A nanobody against an Smr/MutS family protein

The starting design was a 122-residue nanobody (VHH) that sat across a helix, an N-terminal strand and the adjoining loops of an Smr/MutS family protein from Pseudenhygromyxa sp. WMMC2535. All structures and outcomes described here were predicted by computation, and none was checked by experiment.

Target sequence, possibly one domain of the protein: MDGELDLHNFSPKEVAPLVREAIAVCRARGILDMRVVHGKGKGVLRRTVHALLDKHPGVESYRLGGQGEGGWGATMVRLRPPGADSG

Starting nanobody: QVQLVESGGGLVQPGGSLRLSCAASGFTSTIASMGWYRQAPGKQRELVARFSSSGSTYYADSVKGRFTISGDNAKNTVYLQMNSLKPEDTAVYYCNALTFTEGVGLYFEDYWGQGTQVTVSS

Predicted structure:
């Protein structure tokens, strides 16, 4: 099953530790697919989230949402299992 | 009745110290992390520090070396020790908790306290 994190209560400056903690919780429970809702707006929060994901060793890949996933207001994240971080 | 109850705010002179506490009660979900945010008049809310259930910490650059966040997992309580306080630390300090519920998937939710005033003035 998937994880879901909605960042609507937070600004771009506030989200880094939230994203990191949510990833840690999901990985520890074997939840390796995660939906992060950031909204479409001006894209500042989206780009902030993508920058965090780009540098996180536990993230295998990510893409913007498709139909039924929230579209470009969400990012779909594939996580590596615990202990399988990229180098 | 989900509650985050802040305490420890007050008036203090520059250079002084305060210790904030935030106790969580009534949660049926699991608390993943807790932290402190602050908002001064006319400014946007900013993150101050967060403490995760795994023991990891985060600090804003403006408070590093002066503030220490810690937690007591047995009491679902987070503390913010604020040393070397400056007038620019004057703000309402809000506790925030990130929680999750396991069901069909993992749903993360956040909760806010009502805030406690910290005033640094001579």
């Amino acid at each position: 099953m998937d994880g879901e994190l909605d960042l609507h209560n937070f600004s771009p400056k506030e989200v880094a530790p939230l994203v990191r903690e949510a990833i840690a919780v999901c990985r520890a429970r074997g939840i390796l697919d995660m939906r992060v809702v950031h909204g479409k707006g001006k894209g500042v929060l989206r780009r902030t989230v993508h920058a965090l994901l780009d540098k996180h060793p536990g993230v295998e890949s990510y893409r913007l949402g498709g139909q039924g996933e929230g579209g470009w207001g969400a990012t779909m994240v594939r996580l590596r299992p615990p202990g399988a971080d990229s180098g | 009745q989900v509650q985050l109850v802040e305490s420890g705010g007050g008036l203090v002179q520059p250079g002084g110290s305060l210790r904030l506490s935030c106790a969580a009660s009534g949660f049926t979900s699991t608390i993943a992390s807790m932290g402190w945010y602050r908002q001064a008049p006319g400014k946007q809310r900013e993150l101050v520090a967060r403490f995760s259930s795994s023991g990891s910490t985060y600090y804003a650059d403006s408070v590093k070396g002066r503030f220490t966040i810690s937690g007591d997992n047995a009491k679902n309580t987070v503390y913010l020790q604020m040393n070397s306080l400056k007038p620019e630390d004057t703000a309402v300090y809000y506790c925030n908790a990130l929680t999750f519920t396991e069901g069909v998937g993992l749903y993360f939710e956040d909760y806010w306290g009502q805030g406690t005033q910290v005033t640094v003035s001579s």

Residues are numbered sequentially along each chain, not by an antibody scheme. In the nanobody's CDR3, Leu106 and Phe108 made backbone hydrogen bonds to the target's N-terminal segment and laid their side chains against its helix near Val25. CDR1 and CDR2 met the same helix around target Pro17 and Glu21. Framework residues Tyr37, Leu47 and Trp112 covered target Phe10 and Glu14 between them, while framework Arg45 formed a salt bridge with Glu14 and a hydrogen bond to the backbone of target Asn9.

Design 1. The replacement was Ser52 to Phe in CDR2, where the serine lay against target Glu21. The design ranked lower than the start. Phe52 still met Glu21, but binder Ser33 lost its contact with that residue, suggesting that the ring crowded its neighbour without finding a nonpolar partner.

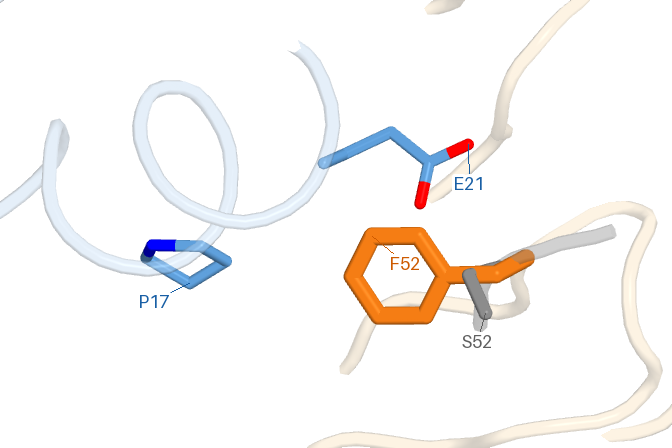
Ser52 to Phe beside target Pro17 and Glu21, with the old side chain in gray, the new one in orange and the target's residues in blue. Only one of the repeated predictions is pictured each time, with dashes for its possible hydrogen bonds; the text goes by what most predictions agree on, which may be fewer bonds.

Design 2. Arg50 to Met in CDR2 was combined with Phe100 to Ile and Leu106 to Ile in CDR3. Arg50 had touched target Pro17 and Leu18, and Phe100 target Val25 and Arg29. Leu106 had bonded to the backbone of target Asp2 and Glu4 while contacting Val25, Cys26, Arg29 and Ile31. The combination ranked far lower than the start. No reliable placement on the target emerged, so the loss could not be traced to any one replacement.

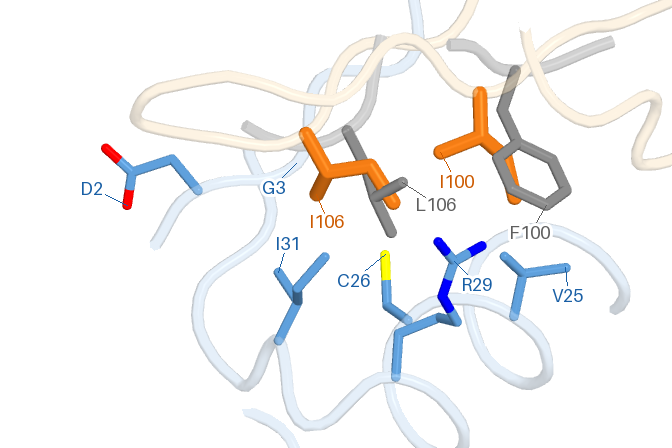
Leu106 to Ile and Phe100 to Ile, with target Asp2, Val25, Cys26, Arg29 and Ile31.

Design 3. Ser33 to Leu in CDR1 came with Ser52 to Thr and Phe100 to Ile. Both serines had rested on target Glu21, and the phenylalanine on target Val25 and Arg29. Against the start, this ranked far lower, and the complex was too uncertain to interpret. It shared Phe100 to Ile with design 2, but that replacement was never tried alone, and added bulk near Glu21 was an equally plausible cause.

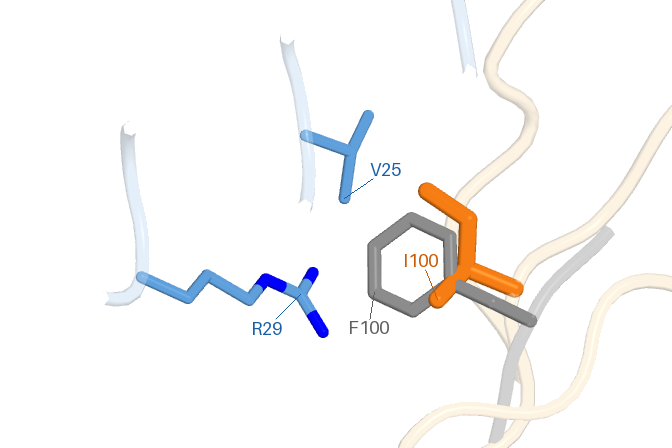
Phe100 to Ile beside target Val25 and Arg29.

Design 4. The replacements were Tyr58 to Phe in CDR2, and Asn96 to Gln and Leu98 to Val in CDR3. The original residues had contacted target Pro17, Phe10 and Leu18, respectively. The result ranked far lower than the start and had no dependable binding geometry. Each change was chemically conservative, but together they may have spoiled a close fit.

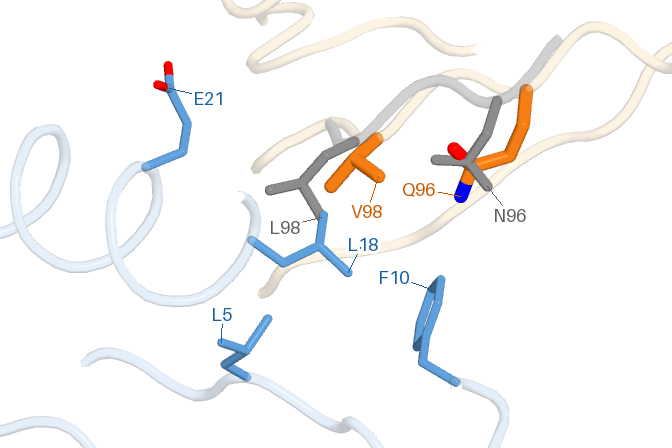
Leu98 to Val and Asn96 to Gln among target Leu5, Phe10, Leu18 and Glu21.

Design 5. Tyr58 to Leu exchanged the CDR2 ring lying on target Pro17 for a branched aliphatic group. It ranked lower than the start. Leu58 kept the proline contact and binder Leu98 reached target Glu21, but binder Arg50 came away from target Leu18. Aromatic faces stack well on proline rings, and leucine probably made a poorer partner.

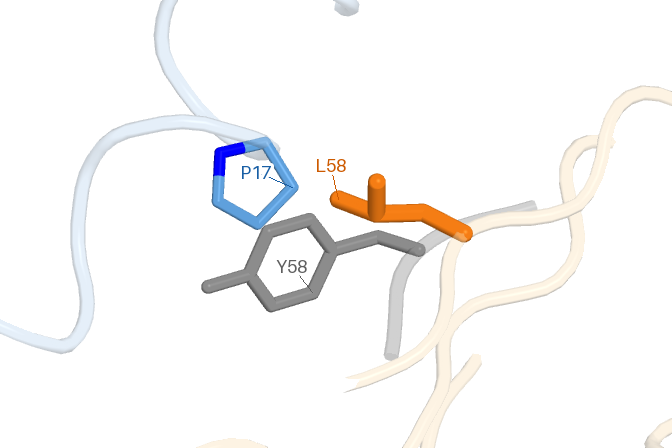
Tyr58 to Leu beside target Pro17.

Design 6. Ser54 to His altered a CDR2 position that had no consistent contact with the target. This design ranked lower than the start. His54 formed a hydrogen bond to target Glu21, which binder Leu98 now touched as well. The contacts did not explain the drop, but they showed that an extra hydrogen bond need not improve a design.

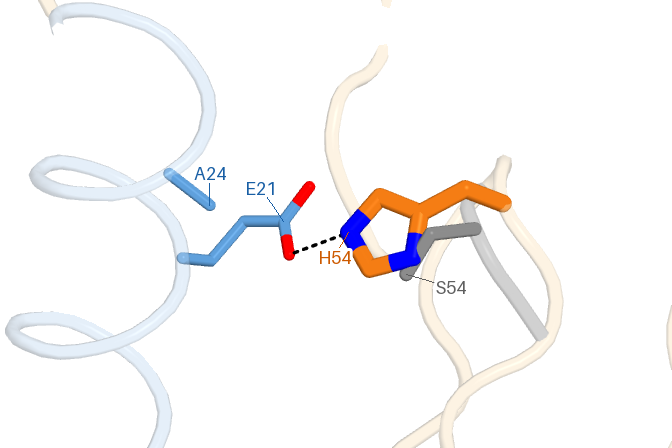
Ser54 to His near target Glu21 and Ala24.

Design 7. Tyr58 to Phe was joined by Tyr107 to Phe and Phe108 to Leu in CDR3. Tyr58 had met target Pro17, and Tyr107 target Glu4. Phe108 had bonded to the Glu4 backbone, with its ring among target Leu5, Ala22, Val25 and Cys26. The design ranked far lower than the start and could not be positioned with confidence. A smaller side chain in that hydrophobic pocket was one possible cause, though this design did not separate the three changes.

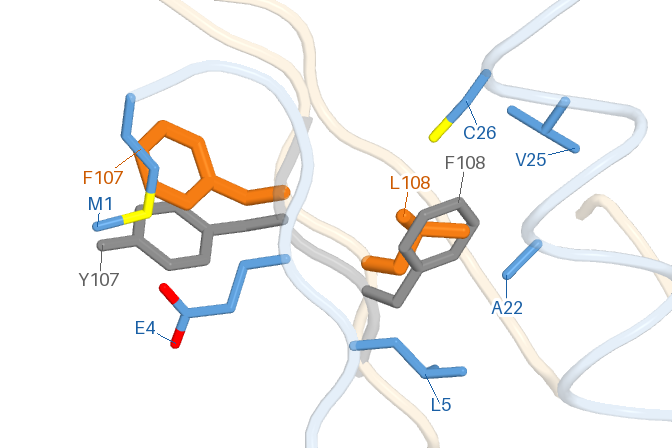
Phe108 to Leu and Tyr107 to Phe, with target Glu4, Leu5, Ala22, Val25 and Cys26.

Design 8. Phe108 to Tyr added a hydroxyl to the ring seated among target Leu5, Ala22, Val25 and Cys26. The ranking came out far lower than the start's. Tyr108 retained those contacts and the backbone bond to target Glu4, and added a hydrogen bond to the Ala22 backbone. At target Glu21, binder Ser53 gained a hydrogen bond while Ser33 lost contact. Burying a hydroxyl in a snug, nonpolar pocket may have cost more than the new bonds returned.

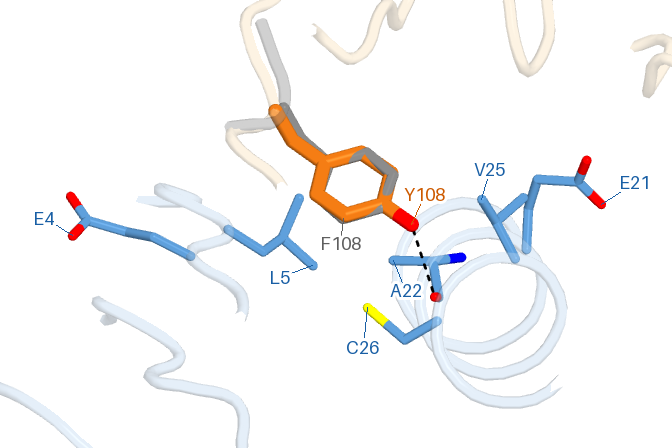
Phe108 to Tyr among target Glu4, Leu5, Ala22, Val25 and Cys26.

Design 9. Asp110 to Leu changed a CDR3 residue that lay against target Phe10. The design ranked higher than the start and became the running best, so Leu110 was carried forward. The leucine kept the Phe10 contact and also reached target Leu18. It probably helped by bridging two hydrophobic side chains where a carboxylate had been costly to shield from water.

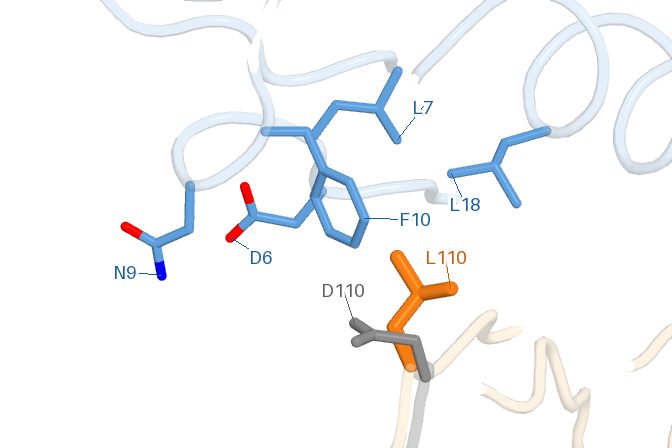
Asp110 to Leu near target Asp6, Leu7, Phe10 and Leu18.

Design 10. Ser52 to Phe was made on the Leu110 background, in which the serine only grazed target Glu21. It ranked far lower than the running best. Phe52 pressed against Glu21, as did binder Ala32 and Leu98. However, binder Arg50 lost both its contact with target Pro17 and the salt bridge it made to Glu21 in this background, and binder Leu47 left target Glu14. As in design 1, the large ring seemed to disturb the surrounding fit.

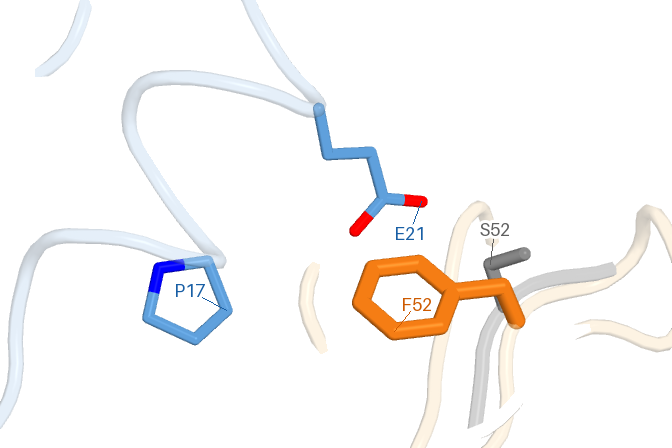
Ser52 to Phe, shown with target Pro17 and Glu21.

Design 11. Phe100 to Tyr put a hydroxyl on the CDR3 ring covering target Val25 and Arg29. The design ranked about level with the running best and was not carried forward. Tyr100 held both contacts, while at target Glu21 binder Ser52 gained a hydrogen bond and Arg50 lost its salt bridge. Unlike position 108, this site apparently had room for the hydroxyl.

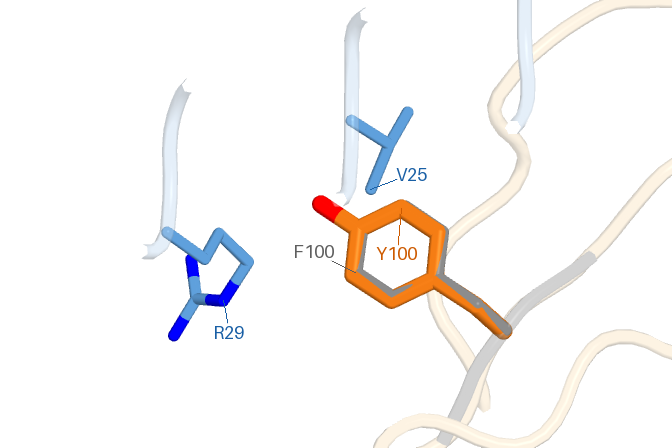
Phe100 to Tyr beside target Val25 and Arg29.

Design 12. Ala32 to Leu enlarged a CDR1 residue that had just brushed target Val25. Compared with the running best, it ranked far lower. Leu32 settled against target Glu21 and Val25, and the salt bridge from binder Arg50 to Glu21 disappeared. Design 11 had lost that bridge without penalty, so crowding against the helix seemed the likelier explanation.

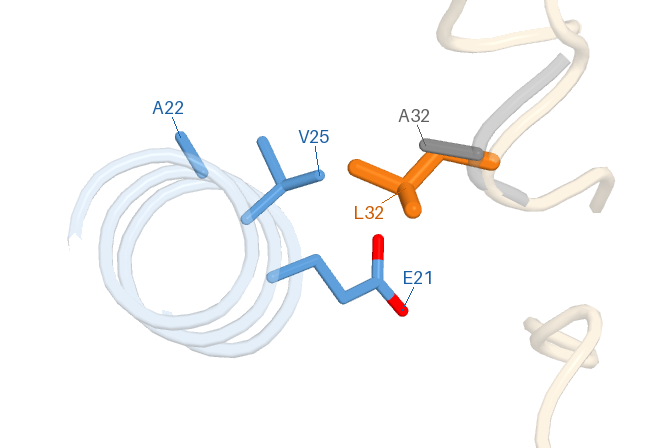
Ala32 to Leu near target Glu21, Ala22 and Val25.

Design 13. Phe108 to Leu, now alone, removed the ring from the pocket of target Leu5, Ala22, Val25 and Cys26. The design ranked far lower than the running best. Leu108 kept the backbone bond and leaned on target Glu4, Leu5, Ala22 and Val25, but fell short of Cys26. Binder Leu98 shifted from target Leu18 to Glu21, and framework Tyr37 and Leu47 lost target Phe10 and Glu14, respectively. An underfilled pocket may have changed how the whole nanobody sat.

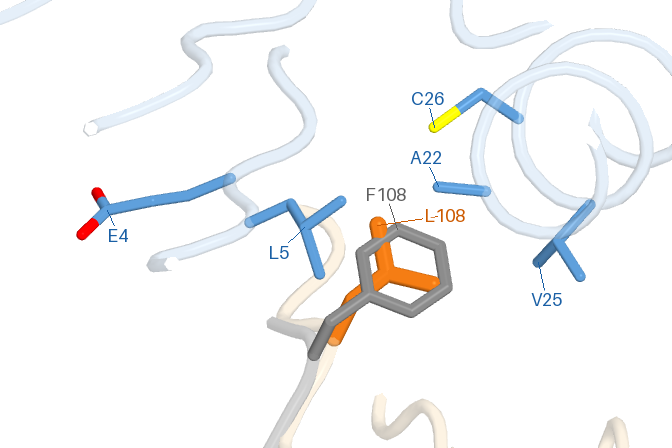
Phe108 to Leu among target Glu4, Leu5, Ala22, Val25 and Cys26.

Design 14. Leu110 to Ala shortened the side chain spanning target Phe10 and Leu18. This ranked far lower than the running best. Ala110 reached only Phe10. Binder Tyr37 and Trp112 made new contacts with target Glu14, but Tyr37 left Phe10, Leu47 left Glu14, and Ser33 lost a hydrogen bond to target Glu21. Read alongside design 9, this suggested that leucine's nonpolar reach mattered, beyond simply removing a charge.

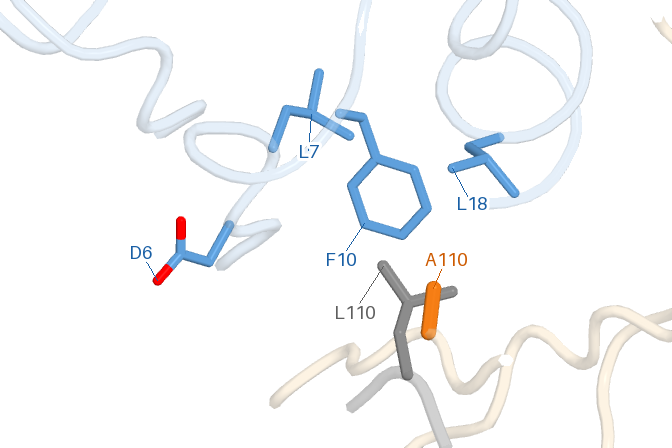
Leu110 to Ala near target Asp6, Leu7, Phe10 and Leu18.

Design 15. Thr30 to Asn in CDR1 accompanied Val104 to Glu and Gly105 to Arg in CDR3. Thr30 had made no lasting contact, Val104 had skimmed target Met1, and Gly105 had lightly touched target Met1 and Asp2. The ranking was essentially unchanged, and the running best stood. Arg105 lay against Asp2 and formed salt bridges with target Asp2 and Glu4, while Asn30 and Glu104 gained no contacts. Binder Leu106 lost target Val25 and Arg29, which may have offset the charge pairing.

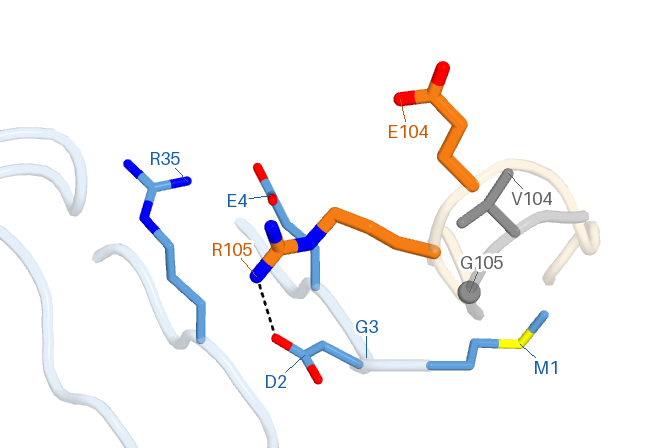
Gly105 to Arg and Val104 to Glu, with target Met1, Asp2, Glu4 and Arg35.

Design 16. Val104 to Glu and Gly105 to Arg were combined with Tyr107 to Ile. In the running best, these CDR3 positions had only glancing contacts with target Met1, Asp2 and Glu4. The design ranked higher and became the running best. Arg105 formed salt bridges with Asp2 and Glu4 and lay along Glu4, while Glu104 and Ile107 stayed peripheral. Binder Leu106 lost target Cys26 and Arg29 but kept Val25. Arginine suited this acidic stretch, yet design 15 had the same bridges without a gain. Having Ile107 or keeping Thr30 presumably made the difference, though the contacts did not clearly show how.

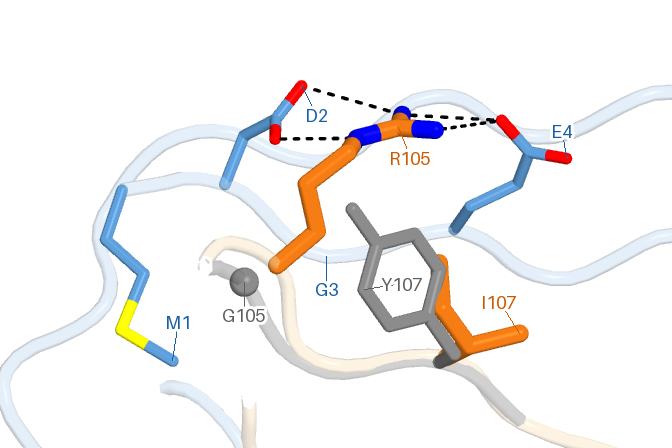
Gly105 to Arg and Tyr107 to Ile beside target Met1, Asp2, Gly3 and Glu4.

Design 16 was the best overall, carrying Val104 to Glu, Gly105 to Arg, Tyr107 to Ile and Asp110 to Leu. It ranked far higher than the start, and its interface was predicted with confidence.

Final nanobody: QVQLVESGGGLVQPGGSLRLSCAASGFTSTIASMGWYRQAPGKQRELVARFSSSGSTYYADSVKGRFTISGDNAKNTVYLQMNSLKPEDTAVYYCNALTFTEGERLIFELYWGQGTQVTVSS

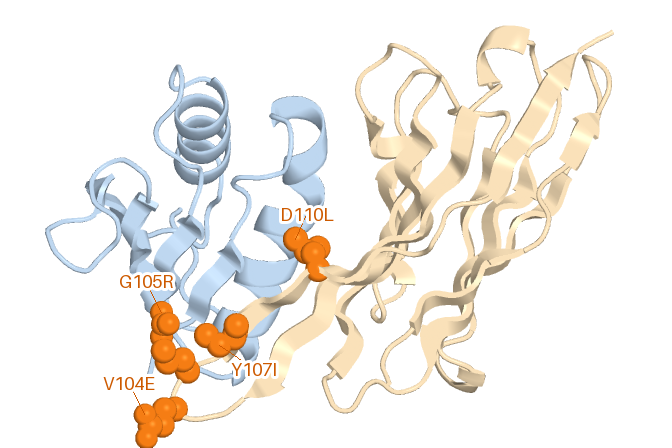
The whole final complex, with the target in pale blue, the binder in pale orange and the side chains that differ from the start as orange spheres.

Overall, the predictions favored a CDR3 that paired its backbone with target Asp2 and Glu4 through positions 106 and 108 and filled the nearby hydrophobic surfaces. They preferred phenylalanine at binder position 108 over both tyrosine and leucine, and a nonpolar side chain at 110 long enough to span target Phe10 and Leu18. Either phenylalanine or tyrosine served at 100, and tyrosine outranked leucine at 58, over target Pro17. Arg105 beside the target's acidic N-terminus was favored only in combination with Glu104 and Ile107. The best design also retained binder Arg50 and Leu98 on the helix, and the framework contacts around target Phe10 and Glu14. The predictions disfavored shrinking binder residues 108 or 110, burying a hydroxyl at 108, and placing bulky side chains at 32, 52 or 54 near target Glu21, even when they added contacts.